# Reading a Minibinder Interface, Mutation by Mutation

A lysine projects its positive charge from a strand of our target, dTDP-4-dehydrorhamnose 3,5-epimerase. The rest of the site mixes strands and loops, with both polar and hydrophobic side chains. Our binder is a helical minibinder of 69 residues.

Target sequence: MSDLITKIHDLQLTILKQIKDERGAVYHYFKSTNITYKGFGEAYYSKINPNVIKGWKLHYRIHQHFCVPFGAVKIVIFDDRDDSPSKGQVDEIILNDTTNYHLLSMPPGLWYSFKCISDDFALLANIIDQEHDVLESINLPLINNNIPYEWK

Starting binder sequence: GHSSRYTVDEVLAWVDLQDFYGNDEMIEAVARAIETGDPTEFLRKLAEFYADEGKPEEARIAREMLAQQ

Computed backbone of the complex, before any changes:
Amino acid sequence: MSDLITKIHDLQLTILKQIKDERGAVYHYFKSTNITYKGFGEAYYSKINPNVIKGWKLHYRIHQHFCVPFGAVKIVIFDDRDDSPSKGQVDEIILNDTTNYHLLSMPPGLWYSFKCISDDFALLANIIDQEHDVLESINLPLINNNIPYEWK
Amino acid sequence: GHSSRYTVDEVLAWVDLQDFYGNDEMIEAVARAIETGDPTEFLRKLAEFYADEGKPEEARIAREMLAQQ
Repeated sequence: MSDLITKIHDLQLTILKQIKDERGAVYHYFKSTNITYKGFGEAYYSKINPNVIKGWKLHYRIHQHFCVPFGAVKIVIFDDRDDSPSKGQVDEIILNDTTNYHLLSMPPGLWYSFKCISDDFALLANIIDQEHDVLESINLPLINNNIPYEWK
Repeated sequence: GHSSRYTVDEVLAWVDLQDFYGNDEMIEAVARAIETGDPTEFLRKLAEFYADEGKPEEARIAREMLAQQ
């Protein structure tokens, strides 16, 4: 077992391969044989400038897979799901292209927010199991919300 | 934190730009808000956008932000 431990039920971190040599590297990030694979709908990158924060967002239906192939992103996840064994828990996760090159797999129903913490911009890849749909998500502002986390 | 007005950066932190895919009017409104540093026009359009998409809570939040401008 190579997966890392999280507090939130069904939130998974998977160690990913980087194959490096003098010419560069191959960064693996997503395969249809991954245990967290639920089908493919869409893939995109978010480019995040240093210190920029995005959030909060919750998806009702889509499964998301986050990976950071350049830079570093801190991702905060809050579980407010009814009947969750981890309701009330907060995970703080760093993804990057060095020591934390991992796939973060998020089921529906979790609140999340993220911040670029590298000196240069970060790229955050997201692979989702359905095409983006405005109707299946909720957004809350970074302030004046009931989420038990505040960005410093 | 203690300011009653929302900055463009604070508004755009909340908004998921992916929601505007294929919506040139909203994409252009984002660009104008960034260029001018004034989120007022964007917030007005955003409240209408969320209402039209059937997201009344986000529409209400956008209207509250707009009222503070």

Every structure and binding outcome here comes from computational prediction, and none has been measured. All mutations are in the binder, and each variant is made from, and compared with, the best design so far, which we call the incumbent.

## 1. Positions 6 and 16

If you try Tyr6 to Ser with Asp16 to Lys, what do you anticipate for binding? A steep predicted decline, so we keep the starting design.

Both sit in binder loops. Tyr6 rests against target Ile143 and hydrogen-bonds to Asn144, while Asp16 forms a salt bridge with target Lys57. The variant cannot be placed reliably. Losing a ring and reversing a charge could each hurt, and we cannot separate them here.

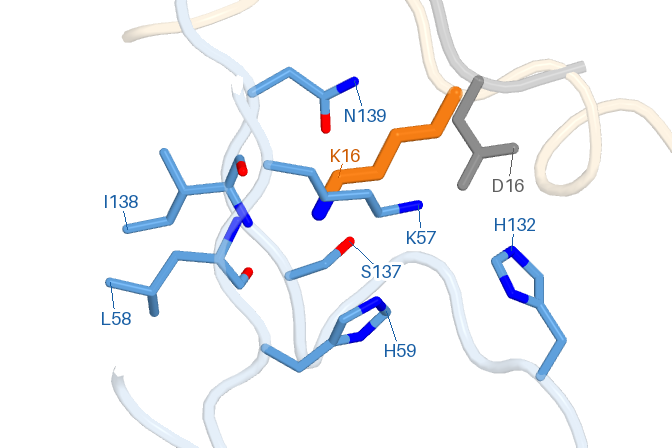
Asp16 to Lys, laid onto the earlier pose near target Lys57, with the old side chain gray, the new one orange and target residues blue. The close-ups each come from a single predicted structure, whose polar contacts are dashed; the text counts only contacts that most of the models share.

## 2. Position 13

What does Ala13 to Leu do to target engagement? Predicted engagement is far weaker, and the incumbent stays.

Ala13, in the first helix, makes a backbone-to-backbone hydrogen bond with target Gly55 and nestles against Leu142. With leucine, no dependable binding mode emerges. Backbones this close probably leave little room for a larger side chain.

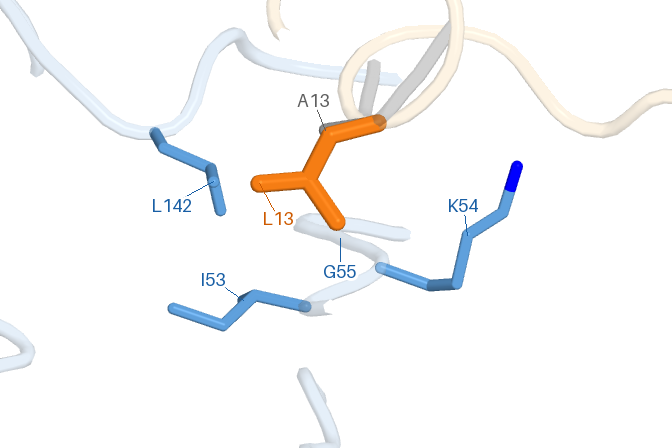
Ala13 to Leu, overlaid on the earlier pose beside target Gly55 and Leu142.

## 3. Position 18

How does predicted affinity change with Gln18 to Arg? It rises, and this variant becomes the incumbent.

From its loop, glutamine hydrogen-bonds to target Glu42 and lies against Tyr44 and His132. Arginine keeps contact with both rings and now hydrogen-bonds to them. Its long reach and donor-rich tip plausibly outweigh the cost of bringing a positive charge near target Lys57.

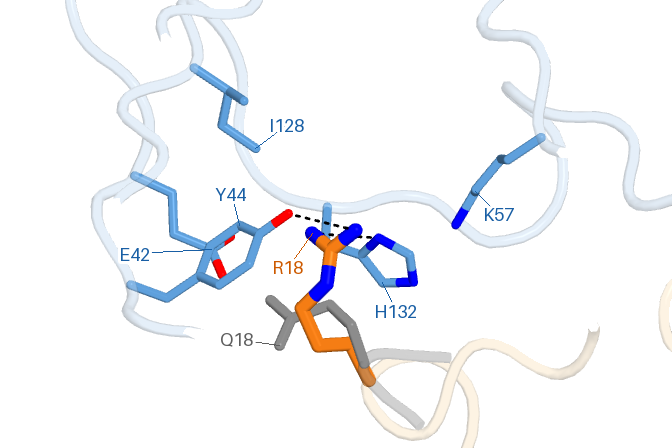
Gln18 to Arg among target Glu42, Tyr44, Lys57 and His132.

## 4. Positions 16 and 58

Should Asp16 to Thr with Glu58 to Arg enhance affinity or reduce it? The pair is expected to reduce it sharply, and neither is kept.

Threonine cannot form Asp16's salt bridge to target Lys57. Glu58, in the fourth helix, leans on target Ile138 and hydrogen-bonds to the Asn139 backbone, and arginine would replace its acceptor with a donor. Either change might explain why the variant has no convincing placement.

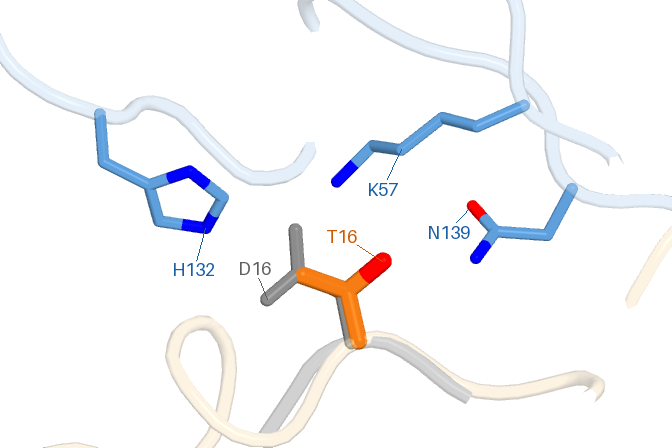
Asp16 to Thr, superimposed on the earlier pose near target Lys57, His132 and Asn139.

## 5. Position 16

Does Asp16 to Ser, on its own, raise, lower or preserve binding? It lowers predicted binding drastically, so the incumbent stands.

Serine is small and polar, but has no charge to offer target Lys57, and the complex becomes uncertain. Since nothing else is mutated, we can infer that aspartate's carboxylate, positioned as it is, helps anchor this loop.

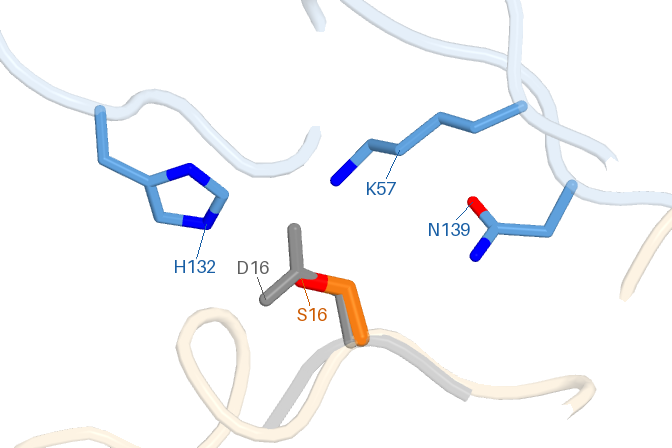
Asp16 to Ser, laid onto the earlier pose beside target Lys57.

## 6. Positions 12 and 19

Does the variant with Leu12 to Phe and Asp19 to Asn hold the target more tightly? Seemingly not; its modelled grip loosens greatly, and we drop both.

Leu12, in the first helix, hydrogen-bonds to target Lys54 through its own backbone. Asp19, in the following loop, hydrogen-bonds to target His132 and touches Val134. The variant has no trustworthy pose. Phenylalanine might disturb the helix's packing, or neutral asparagine might be a poor substitute for aspartate.

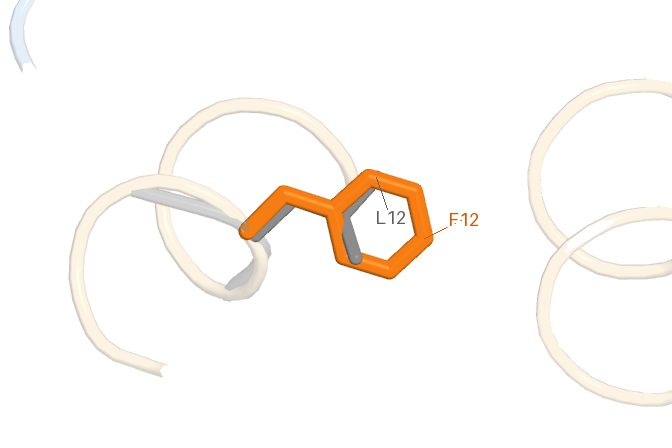
Leu12 to Phe, overlaid on the earlier pose, with no target residue close enough to draw.

## 7. Positions 4 and 53

What would you anticipate from Ser4 to Arg together with Glu53 to Ala? A predicted improvement, and both pass into the incumbent.

Ser4, in the opening loop, has no lasting target contact, and arginine only grazes target Ile143. Glu53, in the third helix, presses against target Val134, whereas alanine just brushes Val134 and Leu135. Removing a charge beside hydrophobic residues may help, but these faint contacts hardly explain the gain, and neither mutation can claim it alone.

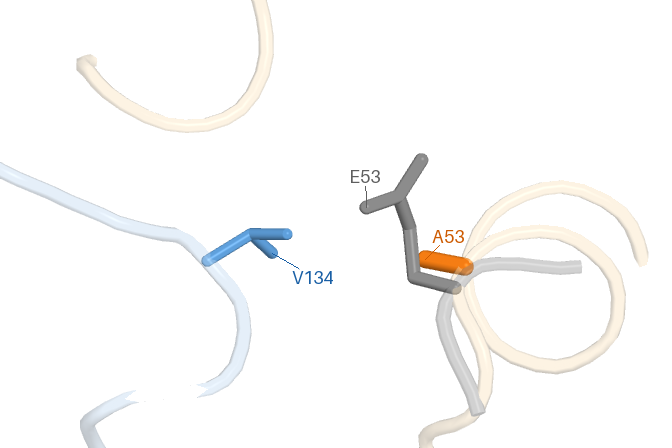
Glu53 to Ala beside target Val134.

## 8. Positions 13 and 15

What follows for target engagement from Ala13 to Asp plus Val15 to Met? Much weaker computed engagement, so neither is carried forward.

Aspartate keeps the backbone bond to target Gly55, but rests on Ile53 instead of Leu142. In the adjoining binder loop, Val15's backbone bond to target Lys54 disappears, and methionine only skims Lys54 and Asn139. Crowding at position 13 again fits, though the lost bond could matter too.

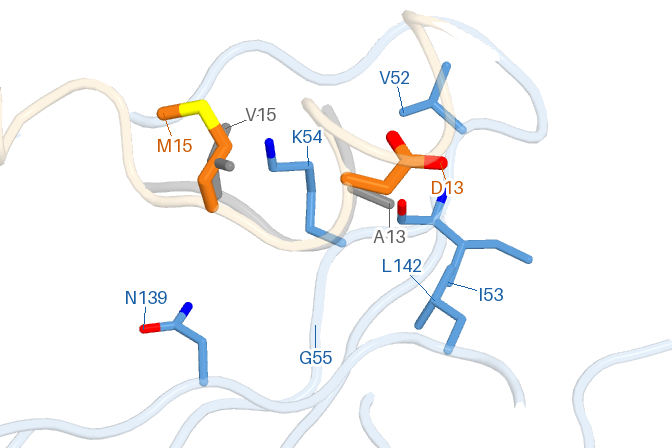
Ala13 to Asp and Val15 to Met near target Ile53, Lys54, Gly55 and Leu142.

## 9. Position 19

Where does predicted affinity go with Asp19 to Glu? It falls a long way, leaving the incumbent in place.

Aspartate meets target His132 and Val134, while the glutamate variant finds no reliable fit. The charge is unchanged and the side chain is just one methylene longer, which suggests that this spot is sensitive to reach.

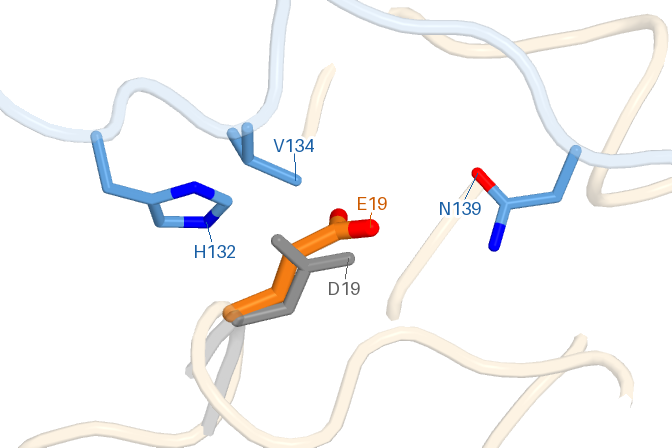
Asp19 to Glu, superimposed on the earlier pose near target His132 and Val134.

## 10. Position 14

Is Trp14 to Phe affinity-enhancing or affinity-reducing? It is expected to be enhancing, and it joins the incumbent.

From the first helix, either ring lies along target Asn139, Leu140 and Pro141, and the binder's backbone bond to Asn139 persists. Tryptophan's side-chain bond to the Asn139 backbone is lost, but binder Tyr50 gains a hydrogen bond to that residue. Perhaps a compact, wholly nonpolar ring lets its neighbours settle more comfortably.

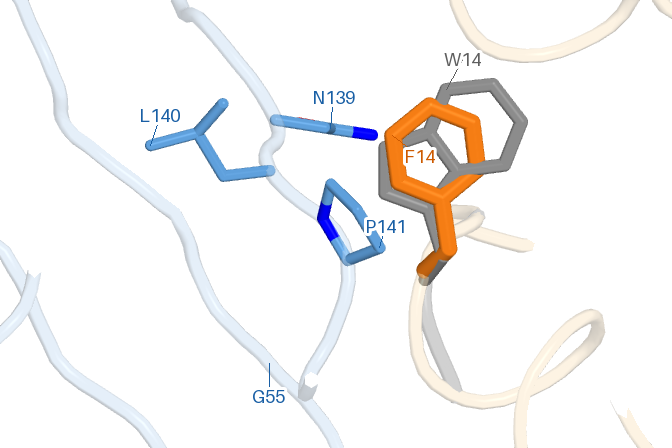
Trp14 to Phe alongside target Asn139, Leu140 and Pro141.

## 11. Positions 16 and 18

Do Asp16 to Gly and Arg18 to Lys together raise, lower or preserve binding? They lower modelled binding severely, and both are discarded.

Glycine removes the partner of target Lys57 and makes the loop more flexible. Lysine keeps Arg18's charge but lacks the broad tip suited to bonding with target Tyr44 and His132. No clear pose remains. Because replacing Asp16 alone is already so costly, we learn little about lysine at position 18.

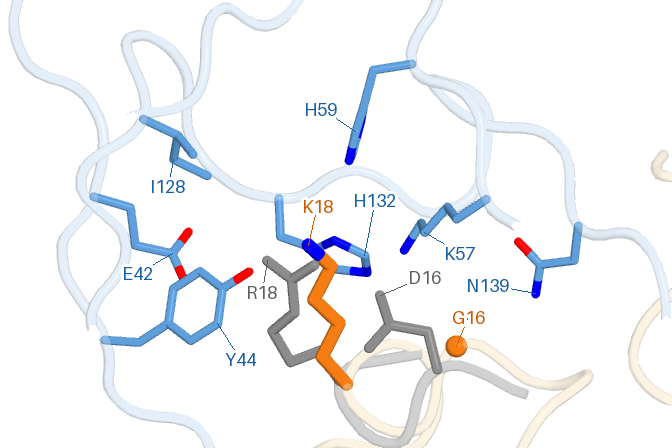
Arg18 to Lys and Asp16 to Gly, laid onto the earlier pose near target Tyr44, Lys57 and His132.

## 12. Position 14

Does the Phe14 to Tyr variant hold on more tightly? Seemingly not; its predicted grip stays similar, and phenylalanine remains.

Tyrosine covers the same target stretch, Asn139 to Pro141, and keeps the backbone bond. Its hydroxyl finds no target partner, and binder Tyr50 loses its bond to Asn139. That loss costs little, so the Tyr50 bond is unlikely to be the whole reason for phenylalanine's advantage over tryptophan. Ring size may matter more.

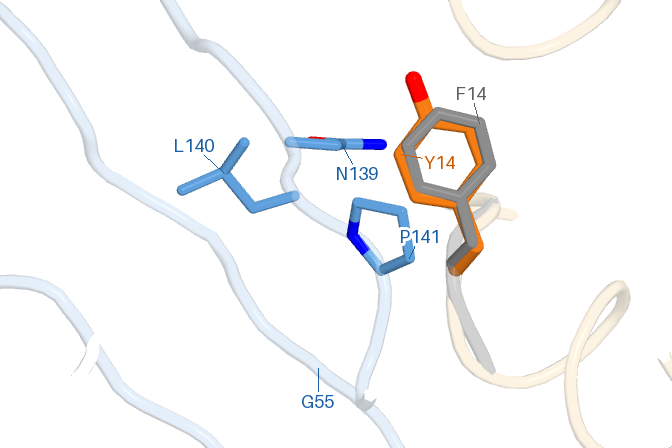
Phe14 to Tyr beside target Asn139, Leu140 and Pro141.

## 13. Position 2

How would you describe predicted affinity after His2 to Thr? It holds about steady, and the incumbent is unchanged.

Histidine, in the opening loop, lies against target Asn144, whereas threonine hydrogen-bonds to it through the binder's backbone. This looks like an even exchange.

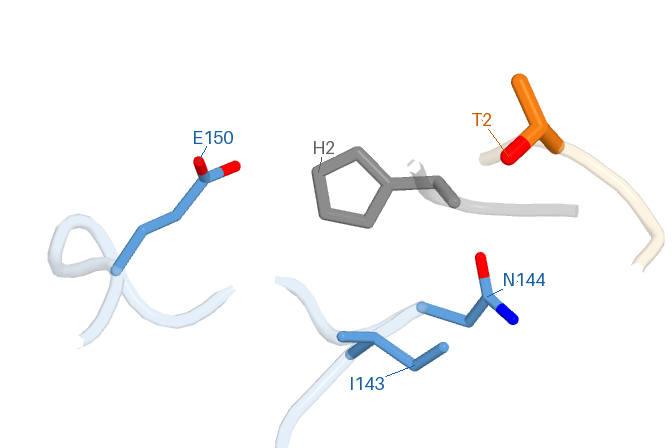
His2 to Thr near target Ile143 and Asn144.

## 14. Positions 18 and 65

Would Arg18 to Asn with Met65 to Trp enhance or reduce affinity? They are expected to reduce it, so we keep neither.

The shorter asparagine retains target His132 but loses Tyr44. In the fourth helix, tryptophan sits against target Pro141, as methionine does. Elsewhere, binder Lys55 gains hydrogen bonds to target Ser137 and Asn139, while binder Tyr50 loses its bond to Asn139. Falling short of Tyr44 is a plausible cause, but this pair does not isolate it.

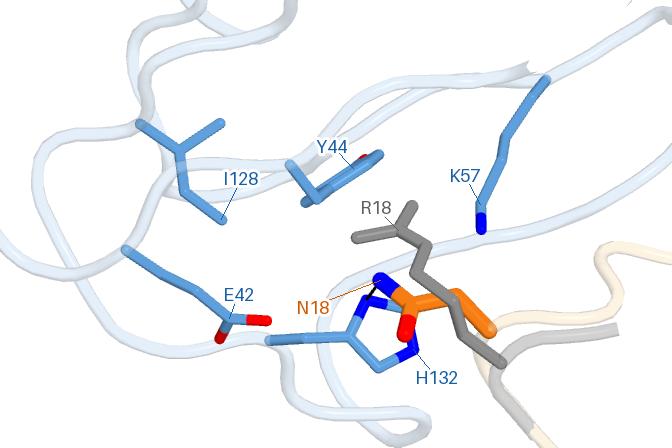
Arg18 to Asn among target Glu42, Tyr44 and His132.

## 15. Position 68

Does Gln68 to Arg raise, lower or preserve binding? It roughly preserves computed binding, and the incumbent keeps glutamine.

At the end of the fourth helix, glutamine makes no consistent target contact, and arginine scarcely reaches target Asn144. The position is probably too peripheral to matter much.

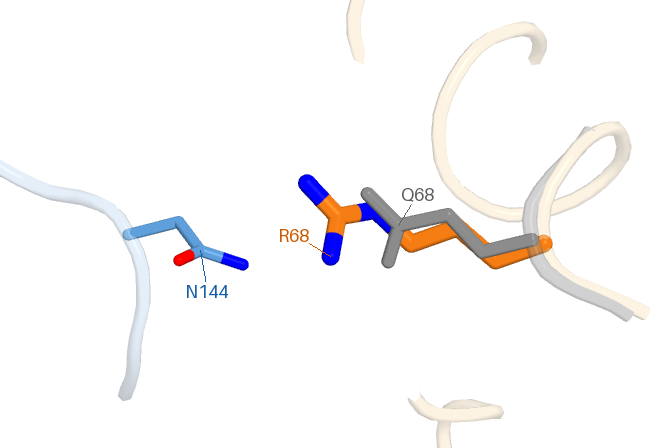
Gln68 to Arg near target Asn144.

## 16. Positions 2 and 5

With His2 to Val and Arg5 to Pro, does the binder hold on more tightly? Seemingly yes, according to the prediction, and this variant becomes the incumbent.

Valine trades histidine's contact with target Asn144 for a backbone hydrogen bond, the same exchange that threonine makes without benefit. Position 5 has no regular target contact before or after. The contacts therefore leave the gain unexplained. Proline might stiffen the opening loop, but neither mutation is tested alone.

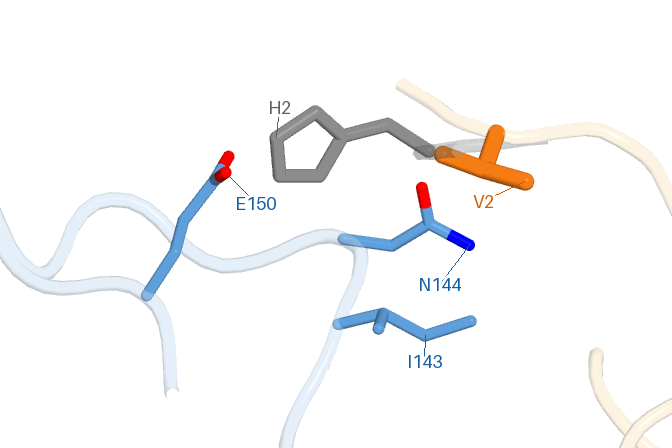
His2 to Val near target Ile143 and Asn144.

## 17. Position 16

If you try Asp16 to Glu, what outcome do you anticipate? A large decline in predicted binding, so aspartate stays.

Glutamate could in principle take over the salt bridge to target Lys57, yet the variant cannot be positioned with any certainty. As at position 19, the charge apparently has to sit at a particular distance from the backbone.

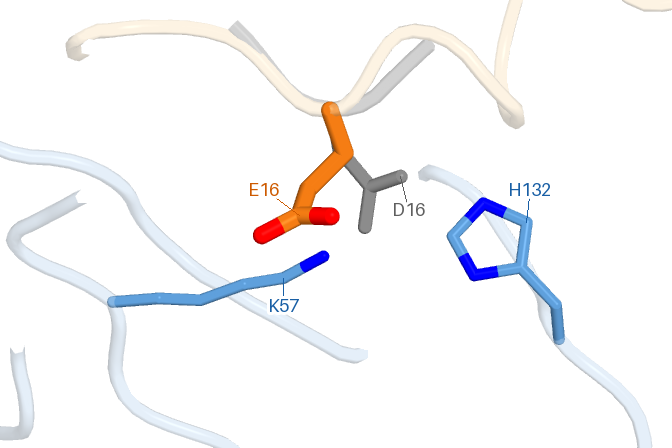
Asp16 to Glu, overlaid on the earlier pose beside target Lys57 and His132.

## What does this target want?

The best design overall is variant 16, which carries His2 to Val, Ser4 to Arg, Arg5 to Pro, Trp14 to Phe, Gln18 to Arg and Glu53 to Ala. It is predicted to bind far better than the start, with a confidently modelled interface.

Final binder sequence: GVSRPYTVDEVLAFVDLRDFYGNDEMIEAVARAIETGDPTEFLRKLAEFYADAGKPEEARIAREMLAQQ

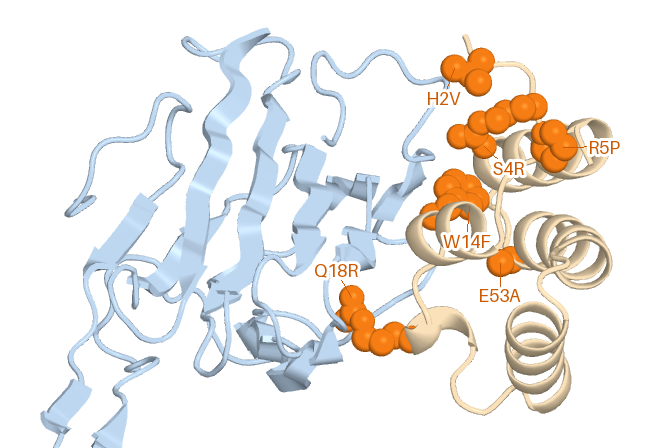
The whole final complex, with the target pale blue, the binder pale orange and side chains that differ from the start as orange spheres.

The predictions favor a precisely fitted polar loop. Binder Asp16 pairs with target Lys57, and binder Asp19 meets target His132 and Val134. Between them, the long Arg18 hydrogen-bonds to target Tyr44 and His132 and, in the final complex, forms a salt bridge with Glu42.

They also favor close backbone contact from binder positions 12 to 15 with target Lys54, Gly55 and Asn139, with a small alanine at 13 and a single aromatic ring at 14. Around this centre, binder Phe49 and Lys55 cover target Val134, binder Glu58 meets target Ile138 and Asn139, and binder Ile61 and Met65 offer hydrophobic surface to target Pro141. Binder Val2 and Tyr6 bond to target Asn144. The needs of these supporting positions are less well established.

What should you avoid? The predictions argue against adding bulk at 13 and against replacing either loop aspartate, even with glutamate. More tentatively, they discourage shortening Arg18. At this site, they favor matching a side chain's length as carefully as its charge.